# Refining a minibinder against a ParE-like toxin

The target was a Campylobacterales protein containing a ParE-like toxin domain of the type II toxin-antitoxin family, and the sequence used may represent only one domain. Its site comprised a helical stretch, the following loop and nearby strands.

Target sequence: MIFKEEFHPKIKSDLKQIDKGVVEKIKILHLNNILQDPCRYEPLKGSLSNLYSYHFRENKVEYRIAYEVKEETVIFYYMIGKRENLYKNIETRI

Starting binder, 67 residues: QSAQQAAFLAMLYAMYKKMLEQSTSPAEKKKAEKFYKQLVKEYLKNQAQQEEREKERKKEKKEEKNQ

Co-folded model of the target and the binder:
């Protein structure tokens, strides 16, 4: 199945807060992992259980990519950032 | 899944080959080689991490089912 990728407008600012080397790996490695099997990763808890959290670690920092699979054809990315930032900010993007 | 990994690694190699073809100096070729090797290393490391996370999730589901 081929997914169309869509990004929340604030993803651009999320990426500006991340080291460029890590951003390159996000674009080449991590987004590709999600695209290949978007339902493989961990659902968020509670009222956000329709969203997924992809976890990765770079330079000993824990990162998360929050996204939703819409109508089984679209991956919508809500947020990319450090683990603690996801819990603080994700609801402002829903 | 190992097929998806092989396809992705082949894509990284194809990208590396294009960087070599576009290179105009030995220094640029050396940088391309280093970048490619680093990407392969980081990809494989991340794949191992994702497999470990997946195993932990399956272990938790199995334990809940046995309760």
């Amino acid at each position: 199945m081929i997914f169309k990728e869509e990004f929340h407008p604030k993803i651009k600012s999320d990426l500006k807060q991340i080291d460029k080397g890590v951003v390159e790996k996000i674009k080449i490695l991590h987004l590709n992992n999600i695209l290949q099997d978007p339902c493989r990763y961990e659902p968020l808890k509670g009222s956000l259980s329709n969203l997924y959290s992809y976890h990765f670690r770079e330079n000993k920092v824990e990162y998360r990519i929050a996204y939703e699979v819409k109508e089984e054809t679209v991956i919508f990315y809500y947020m990319i950032g450090k683990r603690e930032n996801l819990y603080k900010n994700i609801e402002t993007r829903i | 899944q190992s097929a998806q990994q092989a396809a992705f690694l082949a894509m990284l190699y194809a990208m590396y080959k294009k960087m070599l073809e576009q290179s105009t100096s030995p220094a640029e070729k050396k940088k391309a080689e280093k970048f490619y090797k680093q990407l392969v290393k980081e990809y494989l490391k991340n794949q191992a991490q994702q497999e470990e996370r997946e195993k932990e999730r399956k272990k938790e589901k199995k334990e809940e089912k046995n309760q």

All structures and outcomes here were computed, so every statement about binding is a prediction from a modeled interface. Each round tested replacements in the best design so far, called the reference. The first reference was the starting binder, which the model could not dock with confidence.

## Round 1: Q47F

Q47F exchanged a polar amide for an aromatic ring in the binder's second helix, where Gln47 had no assignable partner. Predicted affinity was lower, and the replacement was dropped. The variant also lacked a reliable pose, so contacts could not explain the decline.

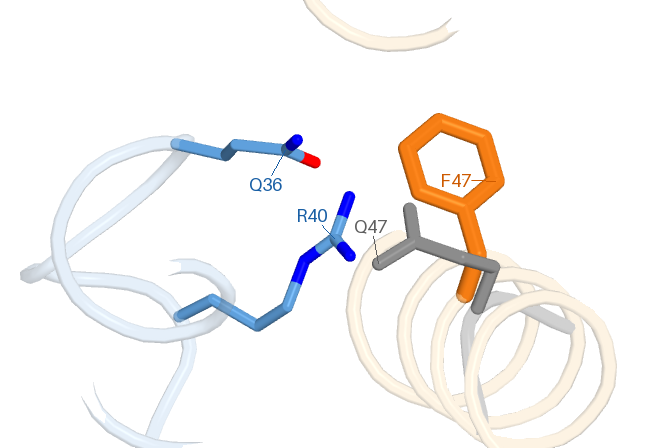
Q47F near target Gln36 and Arg40, with the old binder laid onto the new pose, the old side chain gray, the new one orange and target residues blue. In every panel, a dashed line is a polar contact in that particular model; only those that persist from model to model count as bonds in the text.

## Round 2: Q38E

Binder Gln38, also in the second helix and without known contacts, became glutamate. The variant was predicted to bind far better and became the reference. A credible pose emerged, with Glu38 forming a salt bridge to target Lys25. Since the two side chains are similar in size, negative charge near this lysine was the likely benefit.

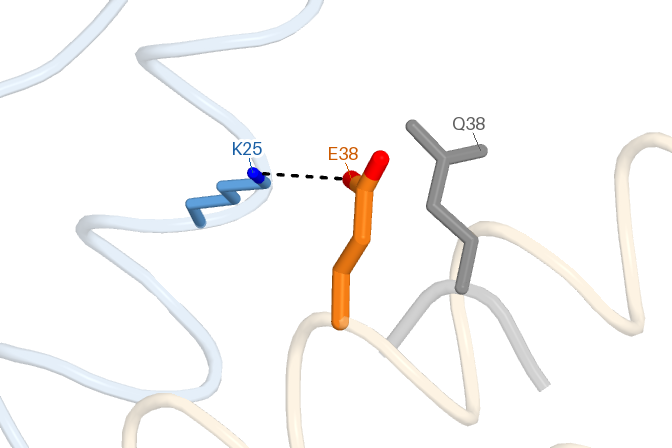
Q38E with target Lys25.

## Round 3: F8M

In the binder's first helix, Phe8 rested against target Leu29 and Asn32. Replacing it with methionine was predicted to be beneficial, and F8M was carried forward. Met8 lay against target Asn32 and Asn33, while binder Gln4 shifted from target Gln36 to a hydrogen bond with Asp37. A flexible chain may have suited this partly polar surface better than a rigid ring.

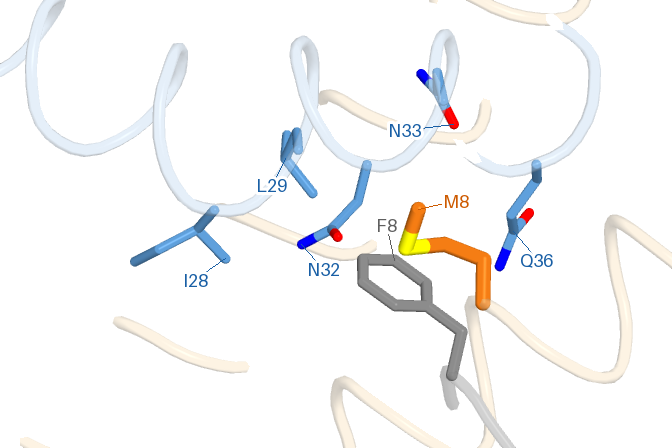
F8M with target Ile28, Leu29, Asn32, Asn33 and Gln36.

## Round 4: M11I

Binder Met11, one turn further along, leaned on target Asn32. With isoleucine in its place, the design was far inferior by the score and was discarded. Ile11 only grazed target Gln36, and binder Arg53 lost its hydrogen bond to the backbone of target His55, although binder Gln50 gained one. The shorter, β-branched side chain probably could not reproduce methionine's reach.

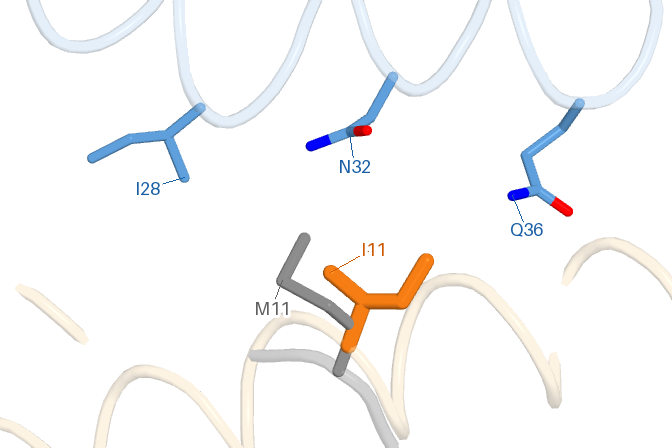
M11I with target Ile28, Asn32 and Gln36.

## Round 5: L12F

L12F enlarged binder Leu12, a first-helix residue in hydrophobic contact with target Leu29. By the model, this variant was much less likely to bind, and leucine stayed. No dependable pose remained to inspect, but the ring may have fitted poorly in the space leucine had occupied.

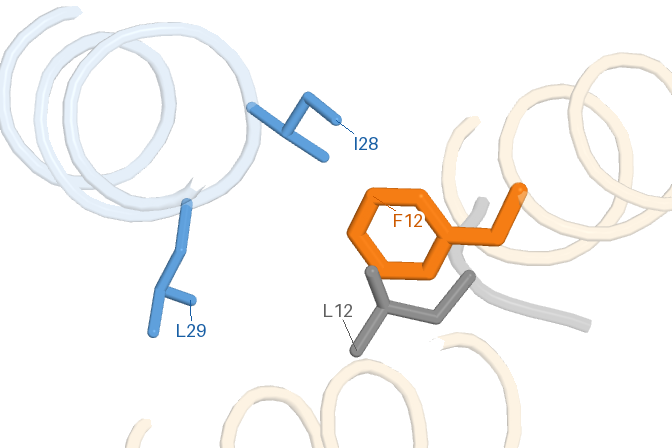
L12F with target Ile28 and Leu29.

## Round 6: A7E + F35Y + R53S

Binder Ala7, in the first helix, only brushed target Gln36. In the second, Phe35 lay against target Ile28, and Arg53 contacted target His55 and hydrogen-bonded to its backbone. The combined replacements were predicted to be deleterious and were not kept.

Glu7 remained marginal, and Tyr35 kept Ile28 while adding a hydrogen bond to target Glu24. Ser53 no longer reached His55, and binder Asn46 also lost its bond to that backbone. Those losses may have outweighed the gains, but no single replacement could be blamed.

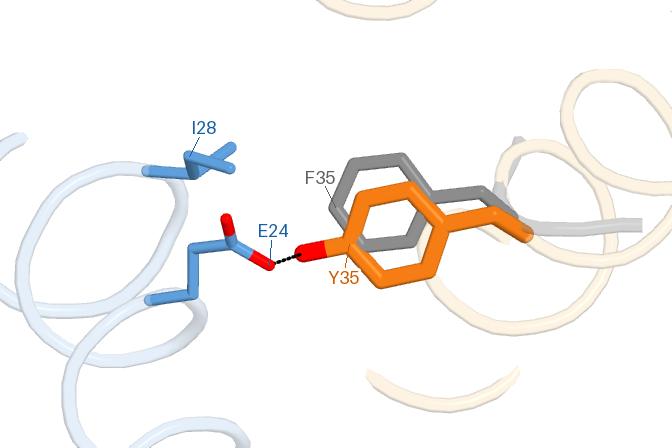
F35Y with target Glu24 and Ile28.

## Round 7: N46E

Binder Asn46, in the second helix, hydrogen-bonded to target Tyr54 and the His55 backbone. N46E was predicted to bind worse, leaving the reference unchanged. Glu46 made neither bond and only skimmed His55, and the bond from binder Arg53 disappeared too. Asparagine can both donate and accept hydrogen bonds, and the longer, acceptor-only glutamate apparently matched this strand less well.

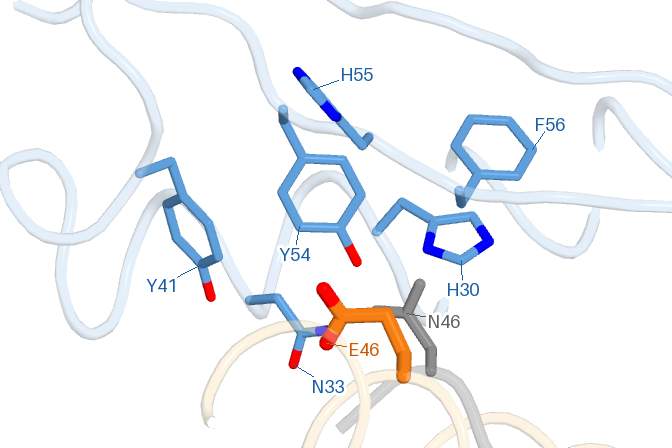
N46E with target His30, Asn33, Tyr41, Tyr54, His55 and Phe56.

## Round 8: L39W

Tryptophan replaced binder Leu39, which sat in the second helix against target Ile28 and Leu29. Predicted affinity fell, and leucine was retained. Trp39 touched more of the target, extending to Glu24 and Lys25, but binder Glu38 lost its salt bridge and binder Phe35 left Ile28. The bulky indole seemed to gain contact at its neighbors' expense.

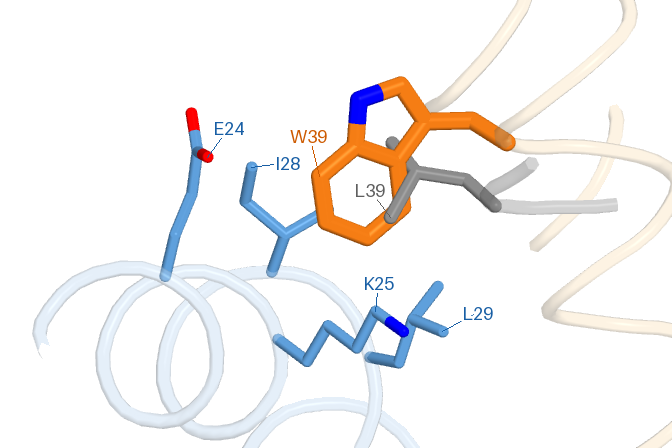
L39W with target Glu24, Lys25, Ile28 and Leu29.

## Round 9: E54A

Further along the second helix, binder Glu54 lay alongside target Arg40 in a salt bridge. Shortening it to alanine gave a far lower predicted affinity, so the replacement was rejected. Ala54 had no lasting target contact. New hydrogen bonds from binder Asn46 and Gln50 did not compensate, suggesting that the pairing with Arg40 was an important anchor.

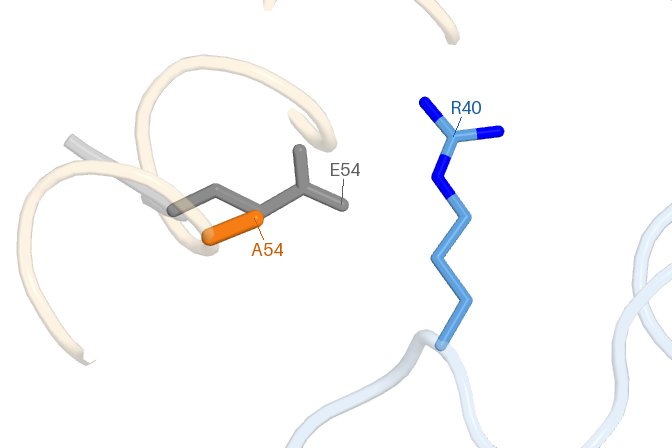
E54A with target Arg40.

## Round 10: Q4K + Y43F + E54K

In the reference, binder Gln4 hydrogen-bonded to target Asp37, binder Tyr43 rested on target Asn33, and binder Glu54 paired with target Arg40. The triple variant was predicted to bind much worse and was set aside. It had no trustworthy pose. Lys54 would replace attraction to Arg40 with repulsion, a plausible cause given round 9, though the other replacements may have contributed.

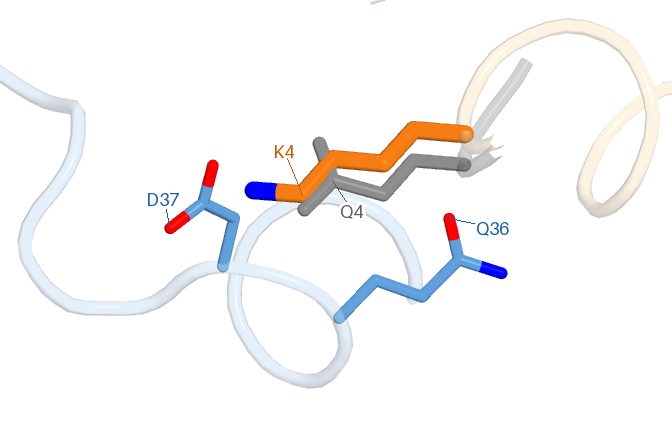
Q4K near target Gln36 and Asp37, with the variant laid onto the earlier design's pose.

## Round 11: Q4N

Q4N removed a methylene group from binder Gln4, the partner of target Asp37. The result was superior by the score and became the reference. Asn4 gave up Asp37, settling against target Gln36 and hydrogen-bonding to it through the binder's backbone. The shorter amide may have let the start of the helix sit more comfortably.

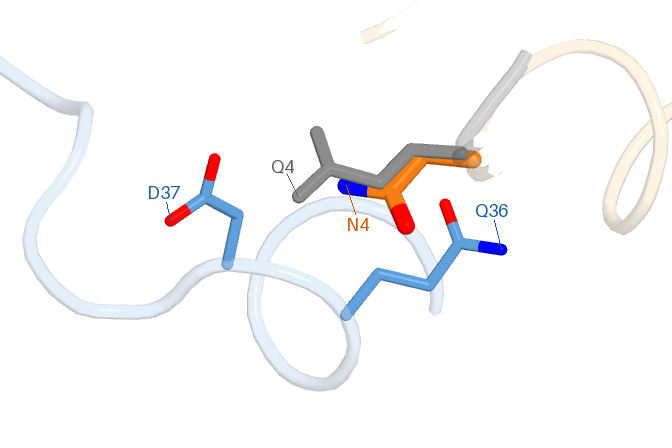
Q4N with target Gln36 and Asp37.

## Round 12: L12F

L12F was tested in the updated reference, where binder Leu12 still touched target Leu29. It was predicted to be strongly deleterious and was again dropped. This time a pose was available: Phe12 lay on target Ile28, binder Leu39 lost Leu29, and binder Asn4 lost its bond to target Gln36. The ring appeared to shift the surrounding interface, consistent with the poor fit inferred in round 5.

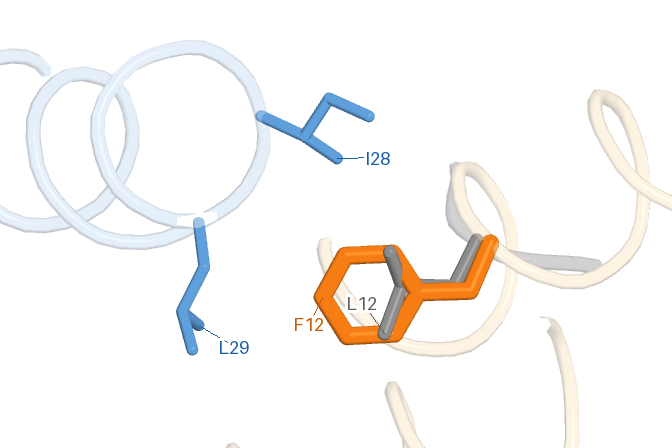
L12F with target Ile28 and Leu29.

## Round 13: L39A + N46L + E51Q

Binder Leu39 covered target Ile28 and Leu29, binder Asn46 bonded to target Tyr54 and His55, and binder Glu51 made glancing contact with target Arg40. Replacing them together left a design far less likely to bind, by the model, and none was kept. The pose became uncertain. Alanine offers little hydrophobic surface and leucine's side chain cannot hydrogen-bond, but the individual costs could not be separated.

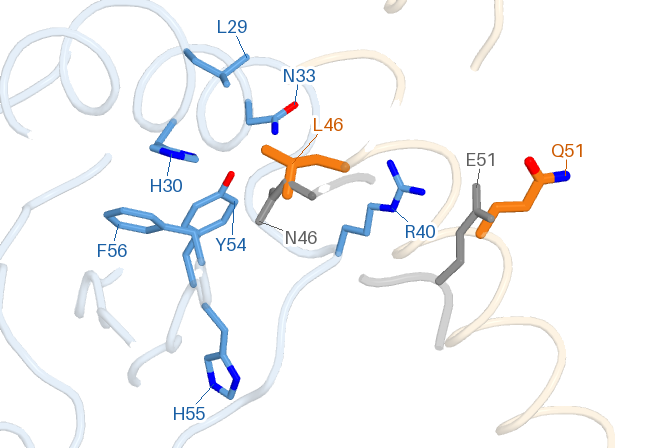
N46L + E51Q with target Leu29, His30, Asn33, Arg40, Tyr54, His55 and Phe56.

## Round 14: Q47E

Binder Gln47, now in light contact with target Asn33, Arg40 and Tyr41, was changed to glutamate. The replacement was predicted to be neutral, and the reference stood. Glu47 formed a salt bridge with Arg40, while binder Asn4 lost its bond to target Gln36. Gains and losses may have canceled, or Arg40, already paired with binder Glu54, may have had little more to offer.

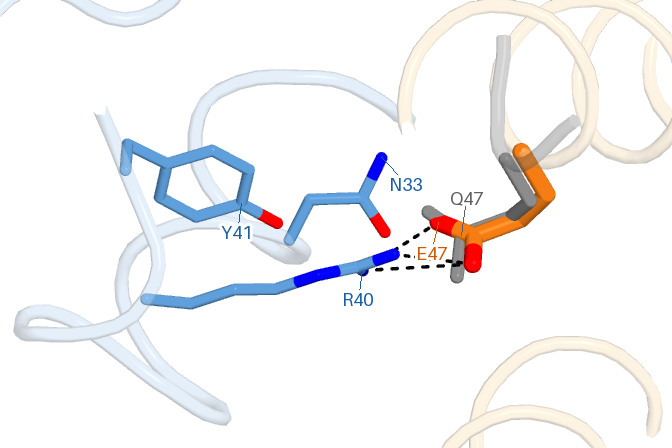
Q47E with target Asn33, Arg40 and Tyr41.

## Round 15: L39F + N46D + Q49R

These replacements involved binder Leu39, on target Ile28 and Leu29; binder Asn46, bonded to target Tyr54 and His55; and binder Gln49, at the fringe of target Arg57. Predicted affinity was lower, and the set was discarded.

Phe39 spread to target Glu24 and Lys25, as tryptophan had. Asp46 kept Tyr54 and touched target His30 but lost the His55 bond, while Arg49 lay against the like-charged Arg57. Excess bulk, the lost bond or repulsion could each have contributed.

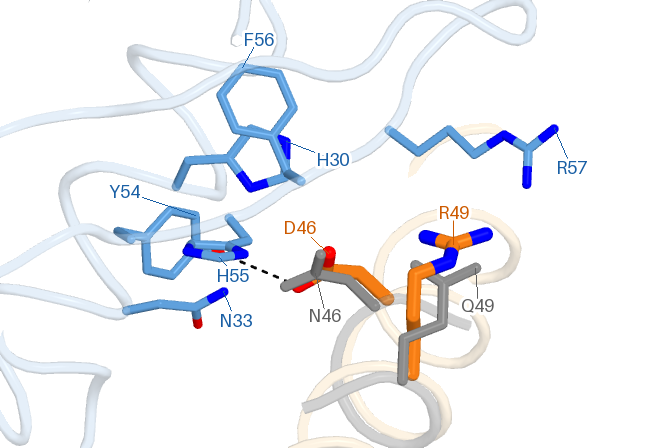
N46D + Q49R with target His30, Asn33, Tyr54, His55, Phe56 and Arg57.

## Round 16: E38D

E38D shortened binder Glu38, which formed a salt bridge with target Lys25 but also sat near the like-charged target Glu58. Predicted affinity was essentially unchanged, and glutamate stayed. Asp38 made no persistent target contact, so the direct bridge appeared dispensable. Relief from Glu58 may have offset its loss, or a nearby negative charge may have been enough.

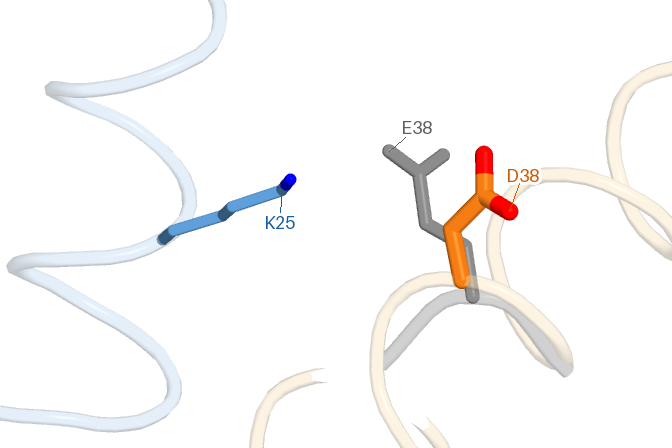
E38D with target Lys25.

## Round 17: E42S + Q47E + Q49E

In the second helix, binder Glu42 lay near the like-charged target Glu58. Binder Gln47 brushed target Asn33, Arg40 and Tyr41, and binder Gln49 brushed target Arg57. The variant carrying all three replacements was predicted to bind better and became the reference.

Ser42 nestled against target Lys25 and hydrogen-bonded to it, Glu47 paired with Arg40, and Glu49 stayed peripheral. The close approach of binder Glu38 to Glu58 also vanished. Because Q47E alone had been neutral, reduced repulsion around Glu58 was an attractive explanation, although E42S was never tested separately.

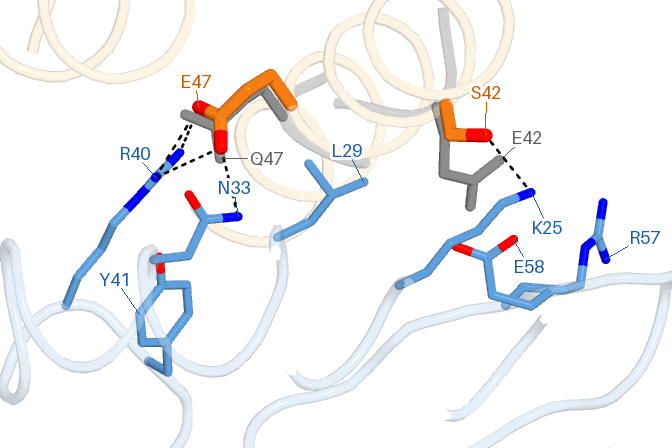
E42S + Q47E with target Lys25, Leu29, Asn33, Arg40, Tyr41, Arg57 and Glu58.

## Round 18: E51K

E51K reversed the charge of binder Glu51, which made only slight contact with target Arg40. The variant was about equal by the score and was not adopted. Lys51 was just as peripheral, which probably explained why charge mattered so little here.

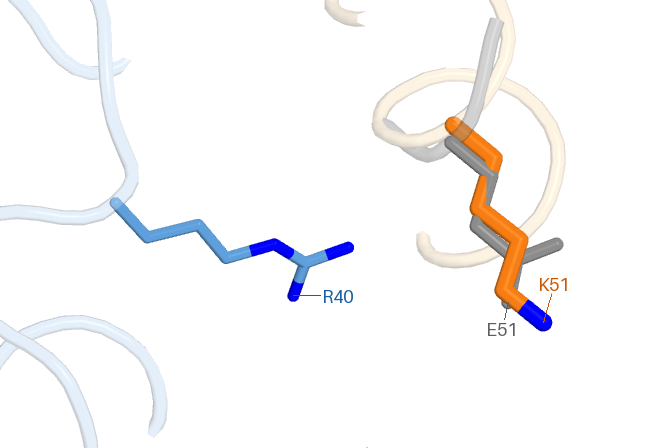
E51K with target Arg40.

## What the target favored

The best design came from round 17 and carried Q4N + F8M + Q38E + E42S + Q47E + Q49E. It had a confidently modeled interface and was predicted to bind far better than the starting binder.

Final binder: QSANQAAMLAMLYAMYKKMLEQSTSPAEKKKAEKFYKELVKSYLKNEAEQEEREKERKKEKKEEKNQ

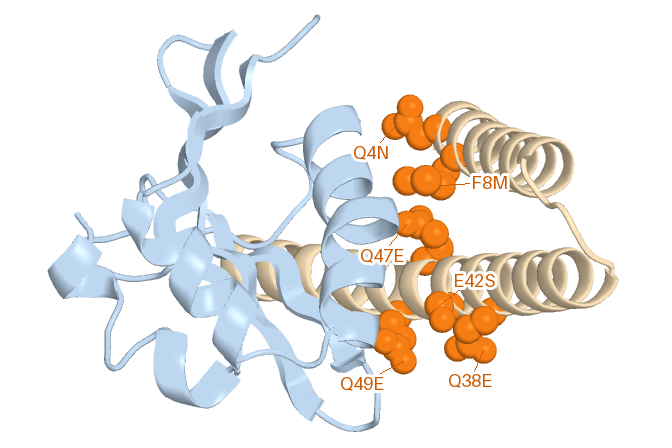
The final complex, with the target pale blue, the binder pale orange and side chains that differ from the start as orange spheres.

The predictions favored a closely fitted hydrophobic core. Binder Leu12, Met15, Phe35, Leu39 and Tyr43 covered target Ile28 and Leu29, with leucine preferred to aromatic residues at 12 and 39. Beside this core, the model favored methionine at binder positions 8 and 11 and a short amide at 4, near target Asn32 and Gln36.

Around the core, the predictions favored matched polar chemistry: an acid at binder position 38 near target Lys25, glutamate at 54 for target Arg40 and, less certainly, a small neutral residue at 42. Binder Asn46 hydrogen-bonded to target Tyr54, and binder Gln50 and Arg53 to the target's His55 backbone. Binder Arg57 added a salt bridge with target Glu42, though it was never varied.

The changes to avoid, by the model, were extra bulk in the core, isoleucine at 11, and loss of the amide at 46 or the acid at 54. Additional contacts alone were a poor guide, since a new one often came with a loss elsewhere.